Engineering a nanobody against a 2Fe-2S ferredoxin domain

How can one binding surface complement acidic side chains, exposed hydrophobic groups and a loop rich in glycine and cysteine? All three lie close together at this site on a 2Fe-2S ferredoxin-type domain-containing protein from Pseudomonadota. The binder is a 125-residue nanobody, whose variable loops are CDR1, CDR2 and CDR3.

Target sequence: MEIKFVEASGEVHHVEVEVGLNAMEAALQNGVPGIDGDCGGNAACGTCHILVDQAWLASLDTTRSEHEEAMIELIENAQPNSRLACQIKLDEALDGLIIHLPEAQF

Starting binder sequence: EVQLVESGGGLVQPGGSLTLSCAASGFTVSNYNIAWYRQAPGKKRELVAGIFRSGSTKYMDSVKGRFTISRDNAKNSVYLQMNSLRAEDTAVYYCATVMASYDRETGRASSYLLWGQGTLVTVSS

The predicted pose of the binder on its target:
């Protein structure tokens, strides 16, 4: 399956991944910039913070747990389309998923 | 072995003050967004105040002007100064942060909330 990571600059990363990974794992395994693989040190809280493309929001809004909601409360400048990439399990229904990387996670 | 440990809770009269401490070990607090939550009996846990890596802060409306969150990097700690306490502030107070793990051997990654054990604040006349 394929997913697209879009940087704040507009640069697009087309990533081919196995079904069953989460979106954080897909990004890390493919060297997508802006997702911190060595979490705990250099990035803002919620190191896998991403923005779901408007076309895909309906496909994902039923998958947010109370646990993910609590983590999103700890993200500075969270938006209605904010998710944690590690909470998005990739399956064939999400083939072509578009994920926007926020501006630098300080 | 990362940890958050709360302290400073106790019994206080309405109008009184308390300072809560959140001591971190195993990580550097200035690299994380840290928040205080509270949970009263029979109620859902709620965000009270947060301090972000940037130094920016946020507060729930009912505590604005009474509570102040701060960070002391030298002590690797976050504080909640609580003034003008009211009966409705009675709760167990927790500090929390989001942590992530990545196993380079397996390629598996996840995020989780790290919670302290909590410290009880009781406001009663």
């Amino acid at each position: 399956m394929e997913i697209k990571f879009v940087e704040a600059s507009g640069e697009v990363h087309h990533v081919e991944v196995e079904v069953g990974l989460n979106a954080m794992e897909a990004a890390l395994q493919n060297g997508v910039p802006g997702i911190d693989g060595d979490c705990g040190g250099n990035a803002a809280c919620g190191t896998c913070h991403i923005l779901v493309d408007q076309a895909w929001l309906a496909s994902l809004d039923t998958t947010r747990s109370e646990h993910e909601e609590a983590m999103i409360e700890l993200i500075e400048n969270a938006q209605p389309n904010s998710r944690l990439a590690c909470q998005i399990k990739l399956d064939e229904a999400l083939d072509g998923l578009i994920i926007h990387l926020p501006e630098a996670q300080f | 072995e990362v940890q958050l440990v709360e302290s400073g809770g106790g019994l206080v009269q309405p109008g009184g003050s308390l300072t809560l401490s959140c001591a971190a070990s195993g990580f550097t607090v200035s690299n994380y967004n840290i928040a205080w939550y509270r949970q009263a009996p029979g109620k859902k846990r709620e965000l009270v105040a947060g301090i972000f890596r940037s130094g920016s802060t946020k507060y729930m409306d009912s505590v604005k002007g009474r509570f102040t969150i701060s960070r002391d990097n030298a002590k690797n700690s976050v504080y909640l100064q609580m003034n003008s306490l009211r009966a409705e502030d009675t709760a167990v107070y927790y500090c929390a942060t989001v942590m992530a793990s990545y196993d380079r051997e397996t390629g598996r990654a996840s995020s989780y909330l790290l919670w302290g054990q909590g410290t009880l604040v009781t406001v009663s006349s």

Residues are numbered sequentially along each chain, not by an antibody scheme. Every structure, gain, loss and tie described here is a computational estimate rather than a measurement. Edits always refer to the binder, and each design is built from and compared with the baseline, the best design so far.

At the start, binder A35, V98 and L113 cover a nonpolar patch that includes target A70, M71 and L74. Binder Y37 hydrogen-bonds to target E73, and binder S54 and S56 to target E76.

Design 1. As a variant of the baseline, F52Y+A109G is predicted to be about as effective a binder. In CDR2, Y52 keeps the ring's contact with target E76 and also reaches I75. In CDR3, G109 retains the backbone hydrogen bonds to target N22 and E25 but, lacking a methyl group, loses M24. The effects may cancel or may both be small, and neither edit is kept.

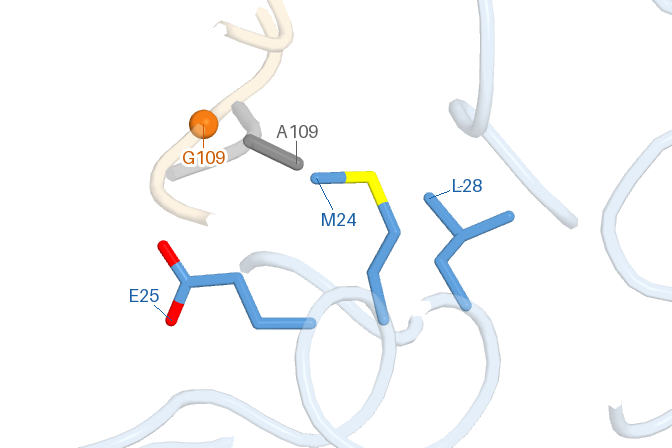
A109G near target M24, E25 and L28, with the old side chain in gray, the new residue in orange and the target in blue. In every panel, a dashed line is a polar contact in that particular model; some don't hold up in repeat predictions, and the text doesn't count them.

Design 2. Y102T+S110T in the binder's CDR3 weakens predicted binding. Y102 rests against target L28, whereas the shorter threonine finds no lasting partner. Position 110 only grazes target C86 either way, and binder A109 loses its backbone hydrogen bond to target E25. Removal of the ring is a plausible cause, though the edits are not separated. The baseline stands.

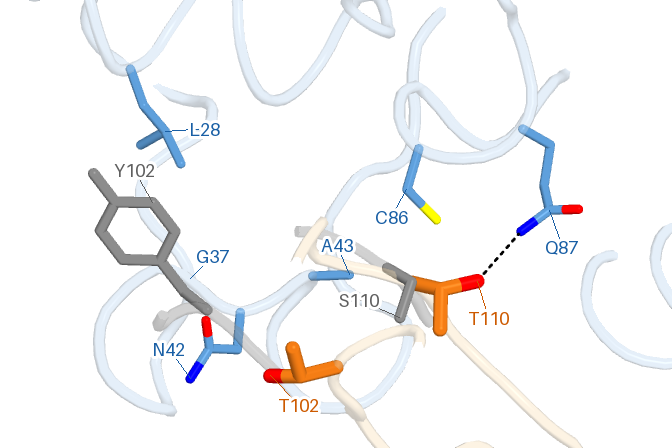
Y102T+S110T with target L28, G37, C86 and Q87.

Design 3. The F52H+S111E change seems to hurt predicted binding badly. Beforehand, binder F52 lies against target E76, and S111 in CDR3 skims target C48, H67, M71, C86 and Q87. The variant cannot be placed reliably on the target, so its contacts are unknown. A charge may be costly in the largely nonpolar surroundings of position 111, but H52 could also contribute. Both edits are dropped.

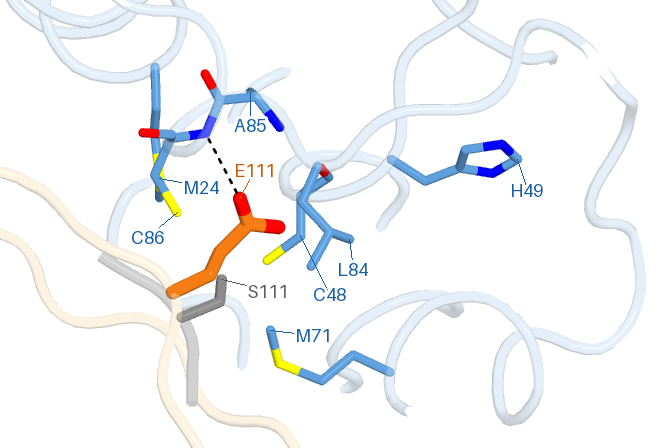
S111E with target M24, C48, M71 and C86.

Design 4. According to the structural model, R108H leaves binding essentially unaffected. The CDR3 arginine forms a salt bridge with target E25, which histidine merely brushes, and binder L113 loses touch with target H67. The bridge seems to add little, as is common when water competes for both charges. R108 stays.

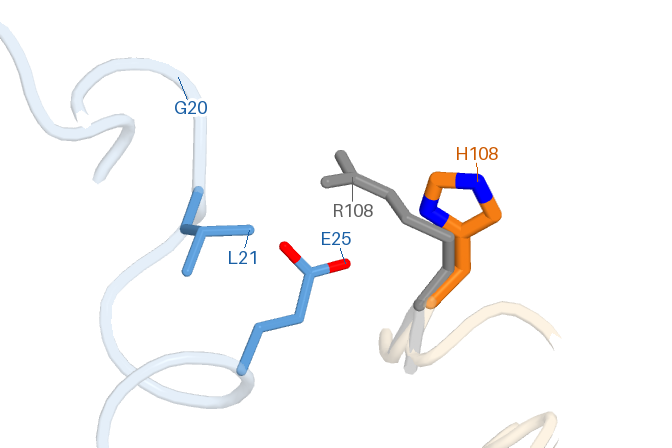
R108H with target G20, L21 and E25.

Design 5. After S54T+V98K, computed binding of the target deteriorates. In the baseline, S54 of CDR2 hydrogen-bonds to target E76, and V98 of CDR3 nestles against target G46, M71 and L74. No dependable arrangement emerges for the variant. Burying lysine's charge in that patch is a likely penalty, although the threonine's share is unknown. The pair is discarded.

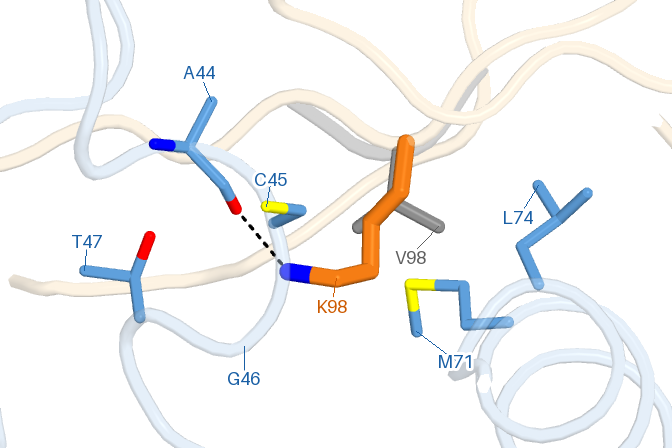
V98K with target G46, T47, M71 and L74.

Design 6. For S110F, the model expects binding to hold. Serine at this CDR3 position hardly meets target C86, and even phenylalanine only skims M24 and C86. Elsewhere, contacts form with target E73 and I75, while one with H67 disappears. A large hydrophobic group apparently earns little without a surface to fit against, and the baseline is unchanged.

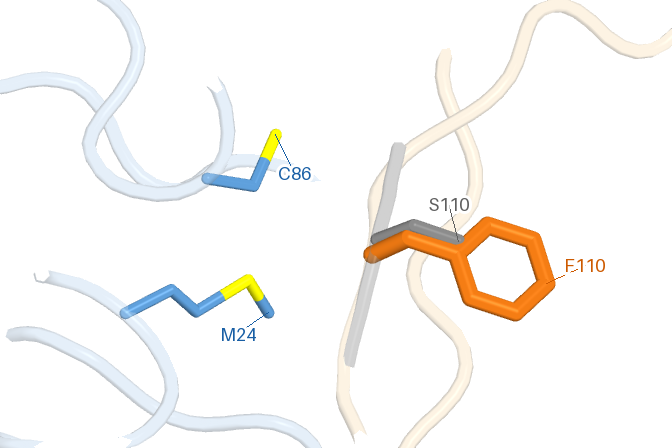
S110F with target M24 and C86.

Design 7. The S111I variant is a weaker predicted binder than the baseline. Where the CDR3 serine makes only glancing contacts, isoleucine presses against target C48, M71, L84 and C86, and binder R53 gains target A44. These added contacts do not explain the decline, though the branched side chain may crowd the site. S111 is retained.

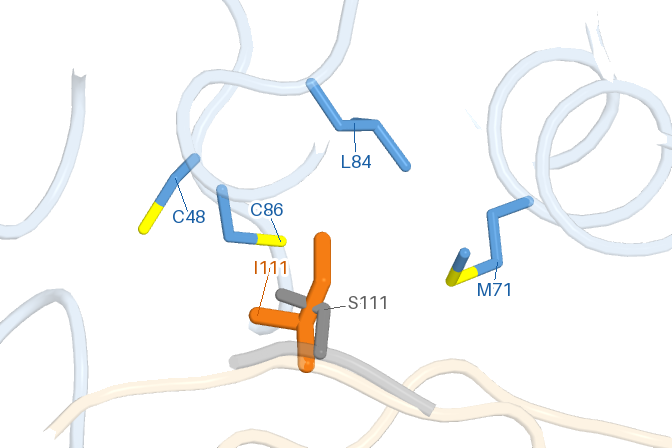
S111I with target C48, M71, L84 and C86.

Design 8. Y32F in CDR1 leaves modelled binding about as it is. Tyrosine only brushes target G40, while phenylalanine, without the hydroxyl, settles against C39 and C45. Binder F52 gains target I75, and binder L113 loses target H67. The rearrangement brings no net advantage and is not kept.

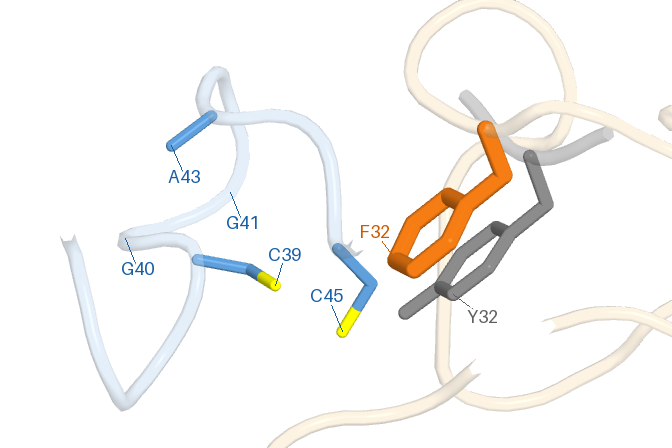
Y32F with target C39, G40 and C45.

Design 9. The N33V change seems to do little to predicted binding. In CDR1, a hydrogen bond to the backbone of target L74 gives way to nonpolar contact with the same residue. Binder L47 and F52 gain contact with target E73 and L74 respectively, but binder Y37 loses its bond to E73, and L113 leaves target H67 and A70. The trade appears even, and N33 stays.

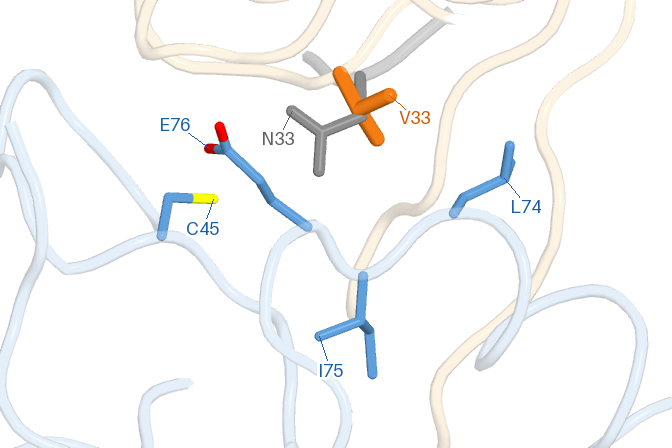
N33V with target C45, L74, I75 and E76.

Design 10. According to the structural model, F52Y+A100N increases binding. Y52 again adds target I75 to its contact with E76. In CDR3, A100 has no steady partner, but asparagine reaches target M24 and hydrogen-bonds to the backbone of D36. Binder S110 also closes on target C86. An amide can both donate and accept hydrogen bonds, which suits exposed loop backbone. Design 1 hints that N100 matters more than Y52, without isolating it. Both edits enter the baseline.

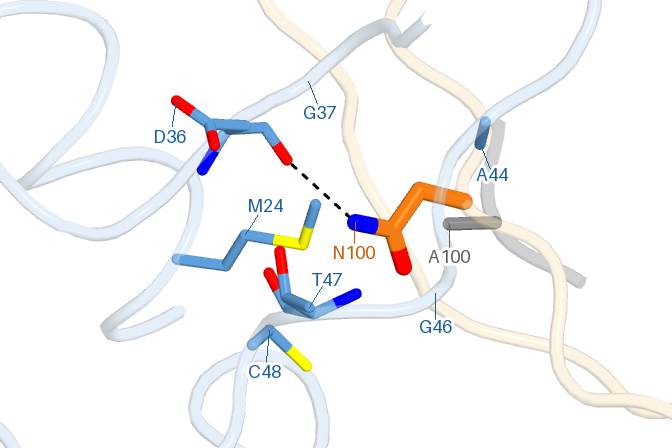
A100N with target M24, D36, G46 and T47.

Design 11. After G26R+Y32L, both in CDR1, predicted binding improves. G26 has no regular contact, and arginine only grazes target G40 and G41. Leucine preserves the contact with target C45 that Y32 makes in this baseline. In CDR3, V98 and N100 gain target T47, and S111 hydrogen-bonds to the backbone of target C48. The smaller leucine may let CDR3 seat more closely, or arginine may complement the acidic target. Both are carried forward.

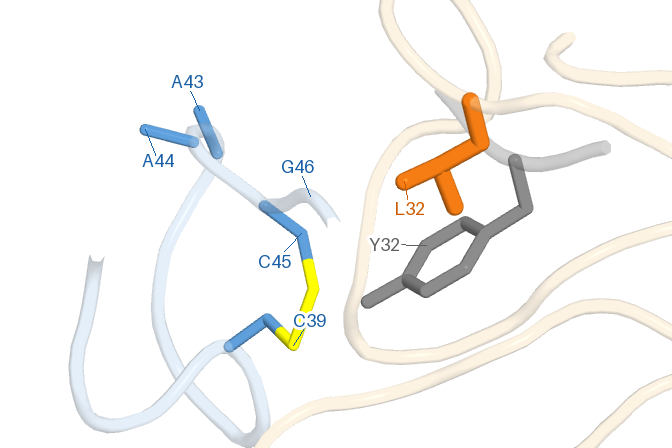
Y32L with target C39, A44 and C45.

Design 12. For Y52W, the model expects binding to rise. The larger CDR2 ring stays against target E76 and exchanges I75 for L74, while binder N100 gains a backbone-to-backbone hydrogen bond with target C39. This single edit earns the credit, perhaps because the broad indole covers the edge of the nonpolar patch better. W52 joins the baseline.

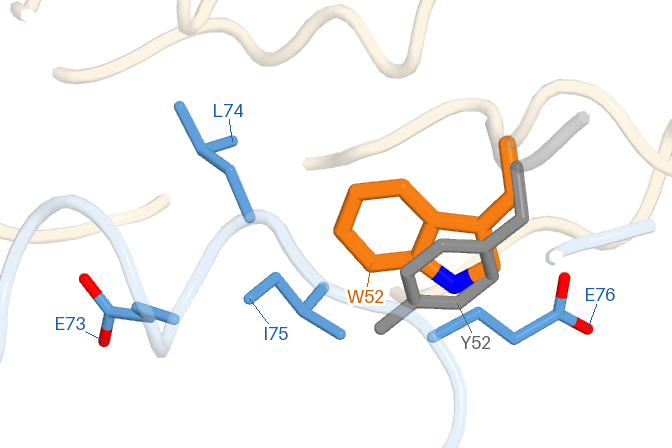
Y52W with target E73, L74, I75 and E76.

Design 13. As a variant of the baseline, L32I+S111R is predicted to be a far weaker binder. I32 moves from target C45 to A44. R111 trades serine's bond to the target C48 backbone for one to D36 and lies against C45, T47 and C86. The whole binder shifts, gaining bonds to the target backbone at A70 and L74, while binder V98, M99 and N100 lose target T47, C39 and M24 respectively. Arginine's bulk may displace CDR3. Neither edit is kept.

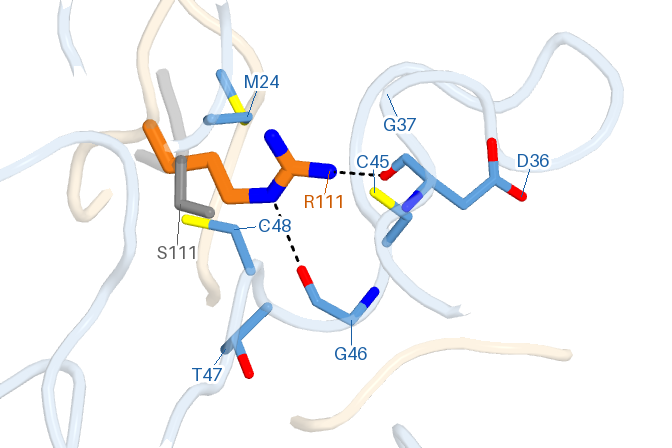
S111R with target D36, C45, T47 and C48.

Design 14. R26G+N100F in the binder greatly weakens computed binding. Glycine gives up only faint contacts with target G40 and G41. Baseline N100, however, fits among target M24, C39, C45 and T47 and hydrogen-bonds to the backbone at D36, C39 and G46. Phenylalanine touches M24 and G37 and makes none of those bonds. Binder V98, M99 and S110 also lose contacts, making the missing amide the likelier cause. The baseline stands.

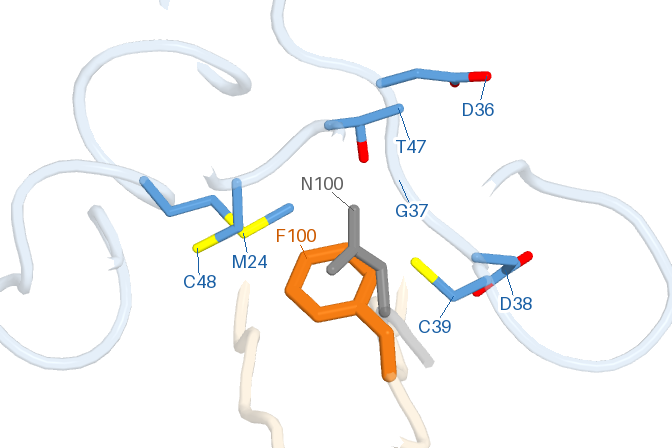
N100F with target M24, D36, G37 and C39.

Design 15. The R26S+S54G change seems to hurt modelled binding. S26 still skims target G41, but G54 lacks the hydroxyl that bonds to target E76. A new bond from binder W52 to the target L74 backbone and a contact between binder M99 and target A43 do not compensate. Losing the hydroxyl, the positive charge or both may be responsible, and the edits are dropped.

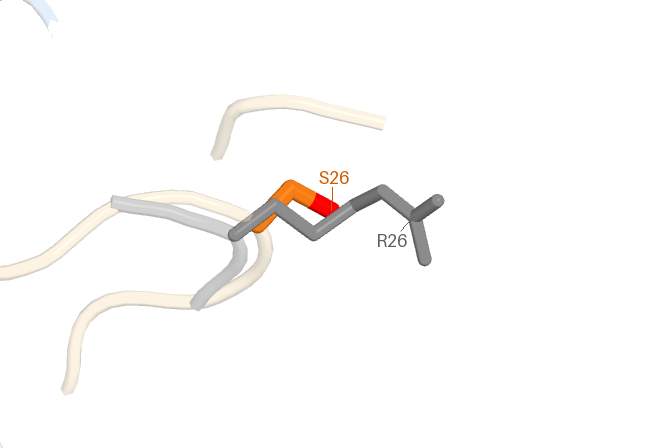
R26S, with no target residue near enough to be drawn.

Design 16. According to the structural model, W52F+N100A sharply decreases binding. Both positions revert to their starting residues: F52 meets target I75 instead of L74, and A100 loses the hydrogen bonds to the target loop, only brushing M24, N42 and C45. Other contacts are reshuffled, with binder V98 and M99 again losing target T47 and C39. The result agrees with designs 10 and 12, and W52 and N100 remain.

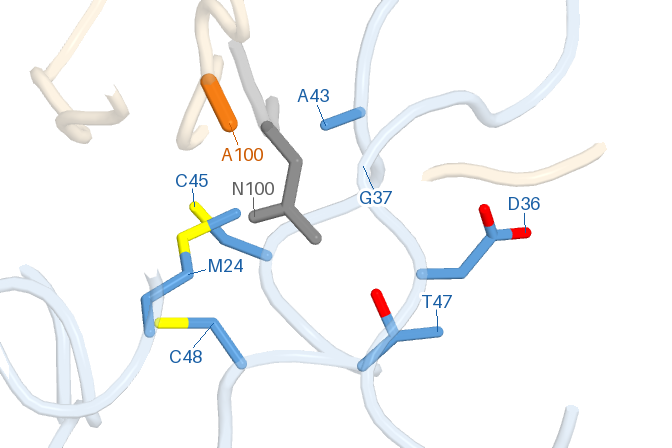
N100A with target M24, D36, C45 and T47.

Design 17. After V98L+N100A, expected binding deteriorates. L98 keeps target M71 and L74 but swaps T47 for I75. Alanine again forfeits the loop hydrogen bonds, and binder S111 loses its bond to target C48, although binder R108 regains its salt bridge with target E25. Since W52 is still present, the decline supports a role for N100, with L98 a possible contributor. Neither edit is adopted.

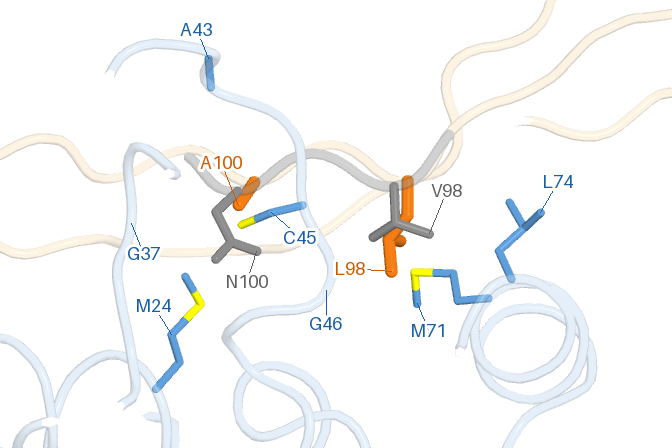
V98L+N100A with target M24, C45, M71 and L74.

Design 18. For W52Y+N100H, the model expects binding to fall steeply. Y52 returns from target L74 to I75, undoing design 12. Histidine bonds to the target backbone at A43 and G46, but no longer at D36 or C39, and binder L32 and M99 pick up target A44. Polarity alone may be insufficient at position 100, where a ring cannot reproduce the amide's geometry. The baseline is retained.

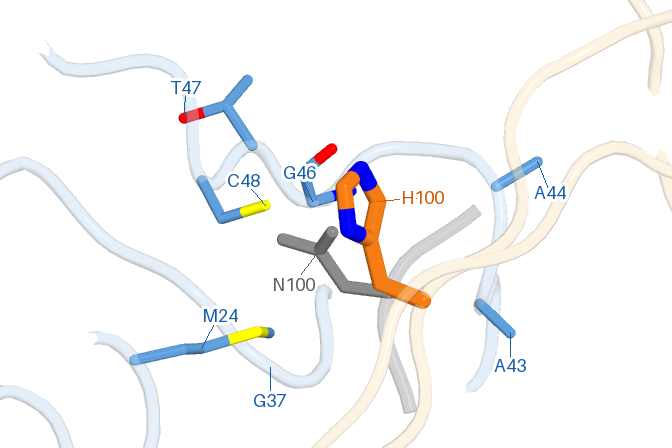
N100H with target A43, G46, T47 and C48.

Design 19. The L32F+A109G variant is predicted to be a much weaker binder. F32 keeps target C45 and adds C39. G109 keeps its backbone bonds but loses target M24, and binder R108 pairs with target E25. The contacts do not explain so large a loss. Both residues are tolerated in designs 1 and 8, which suggests that tolerance depends on the surrounding sequence and on the residue replaced. Both edits are discarded.

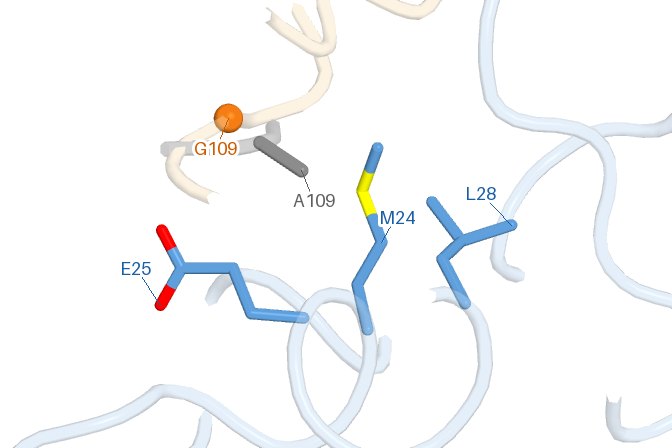
A109G with target M24, E25 and L28.

The best overall is design 12, which differs from the start by G26R+Y32L+F52W+A100N. It is predicted to bind far better than the starting nanobody, and its interface is modelled with confidence.

Final binder sequence: EVQLVESGGGLVQPGGSLTLSCAASRFTVSNLNIAWYRQAPGKKRELVAGIWRSGSTKYMDSVKGRFTISRDNAKNSVYLQMNSLRAEDTAVYYCATVMNSYDRETGRASSYLLWGQGTLVTVSS

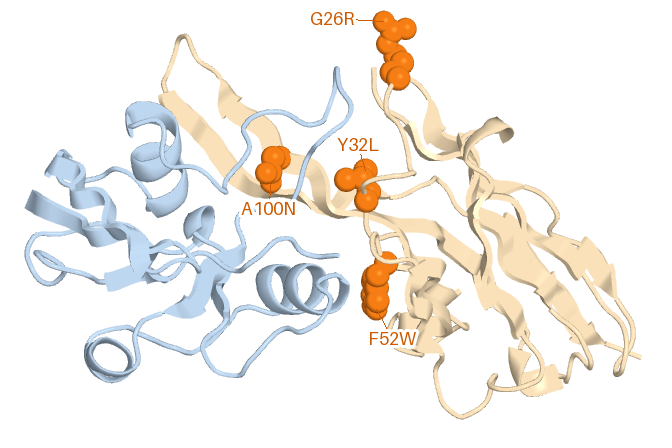
The final complex, with the target in pale blue, the binder in pale orange and the side chains that differ from the start as orange spheres.

The predictions favor a binder that pairs with the backbone of the target's cysteine-rich loop while covering the nonpolar patch around target M71 and L74. For the loop, they favor a compact amide at binder position 100: every design that replaces N100 fares worse, though each also carries another edit. Binder M99 and L32 supply nonpolar contact with target C39 and C45, but the benefit of L32 cannot be separated from that of R26. For the patch, they favor tryptophan at binder position 52, supported by the aliphatic V98 and L113. Hydroxyls at binder positions 37, 54 and 56 meet target E73 and E76.

The predictions also favor keeping a small serine at binder position 111, and Y102 and A109 against target L28 and M24. The changes to avoid are bulk or charge at position 111, rings or alanine at 100 and, more tentatively, lysine at 98 or glycine at 54. The single edits tried at binder positions 33, 108 and 110 make little predicted difference.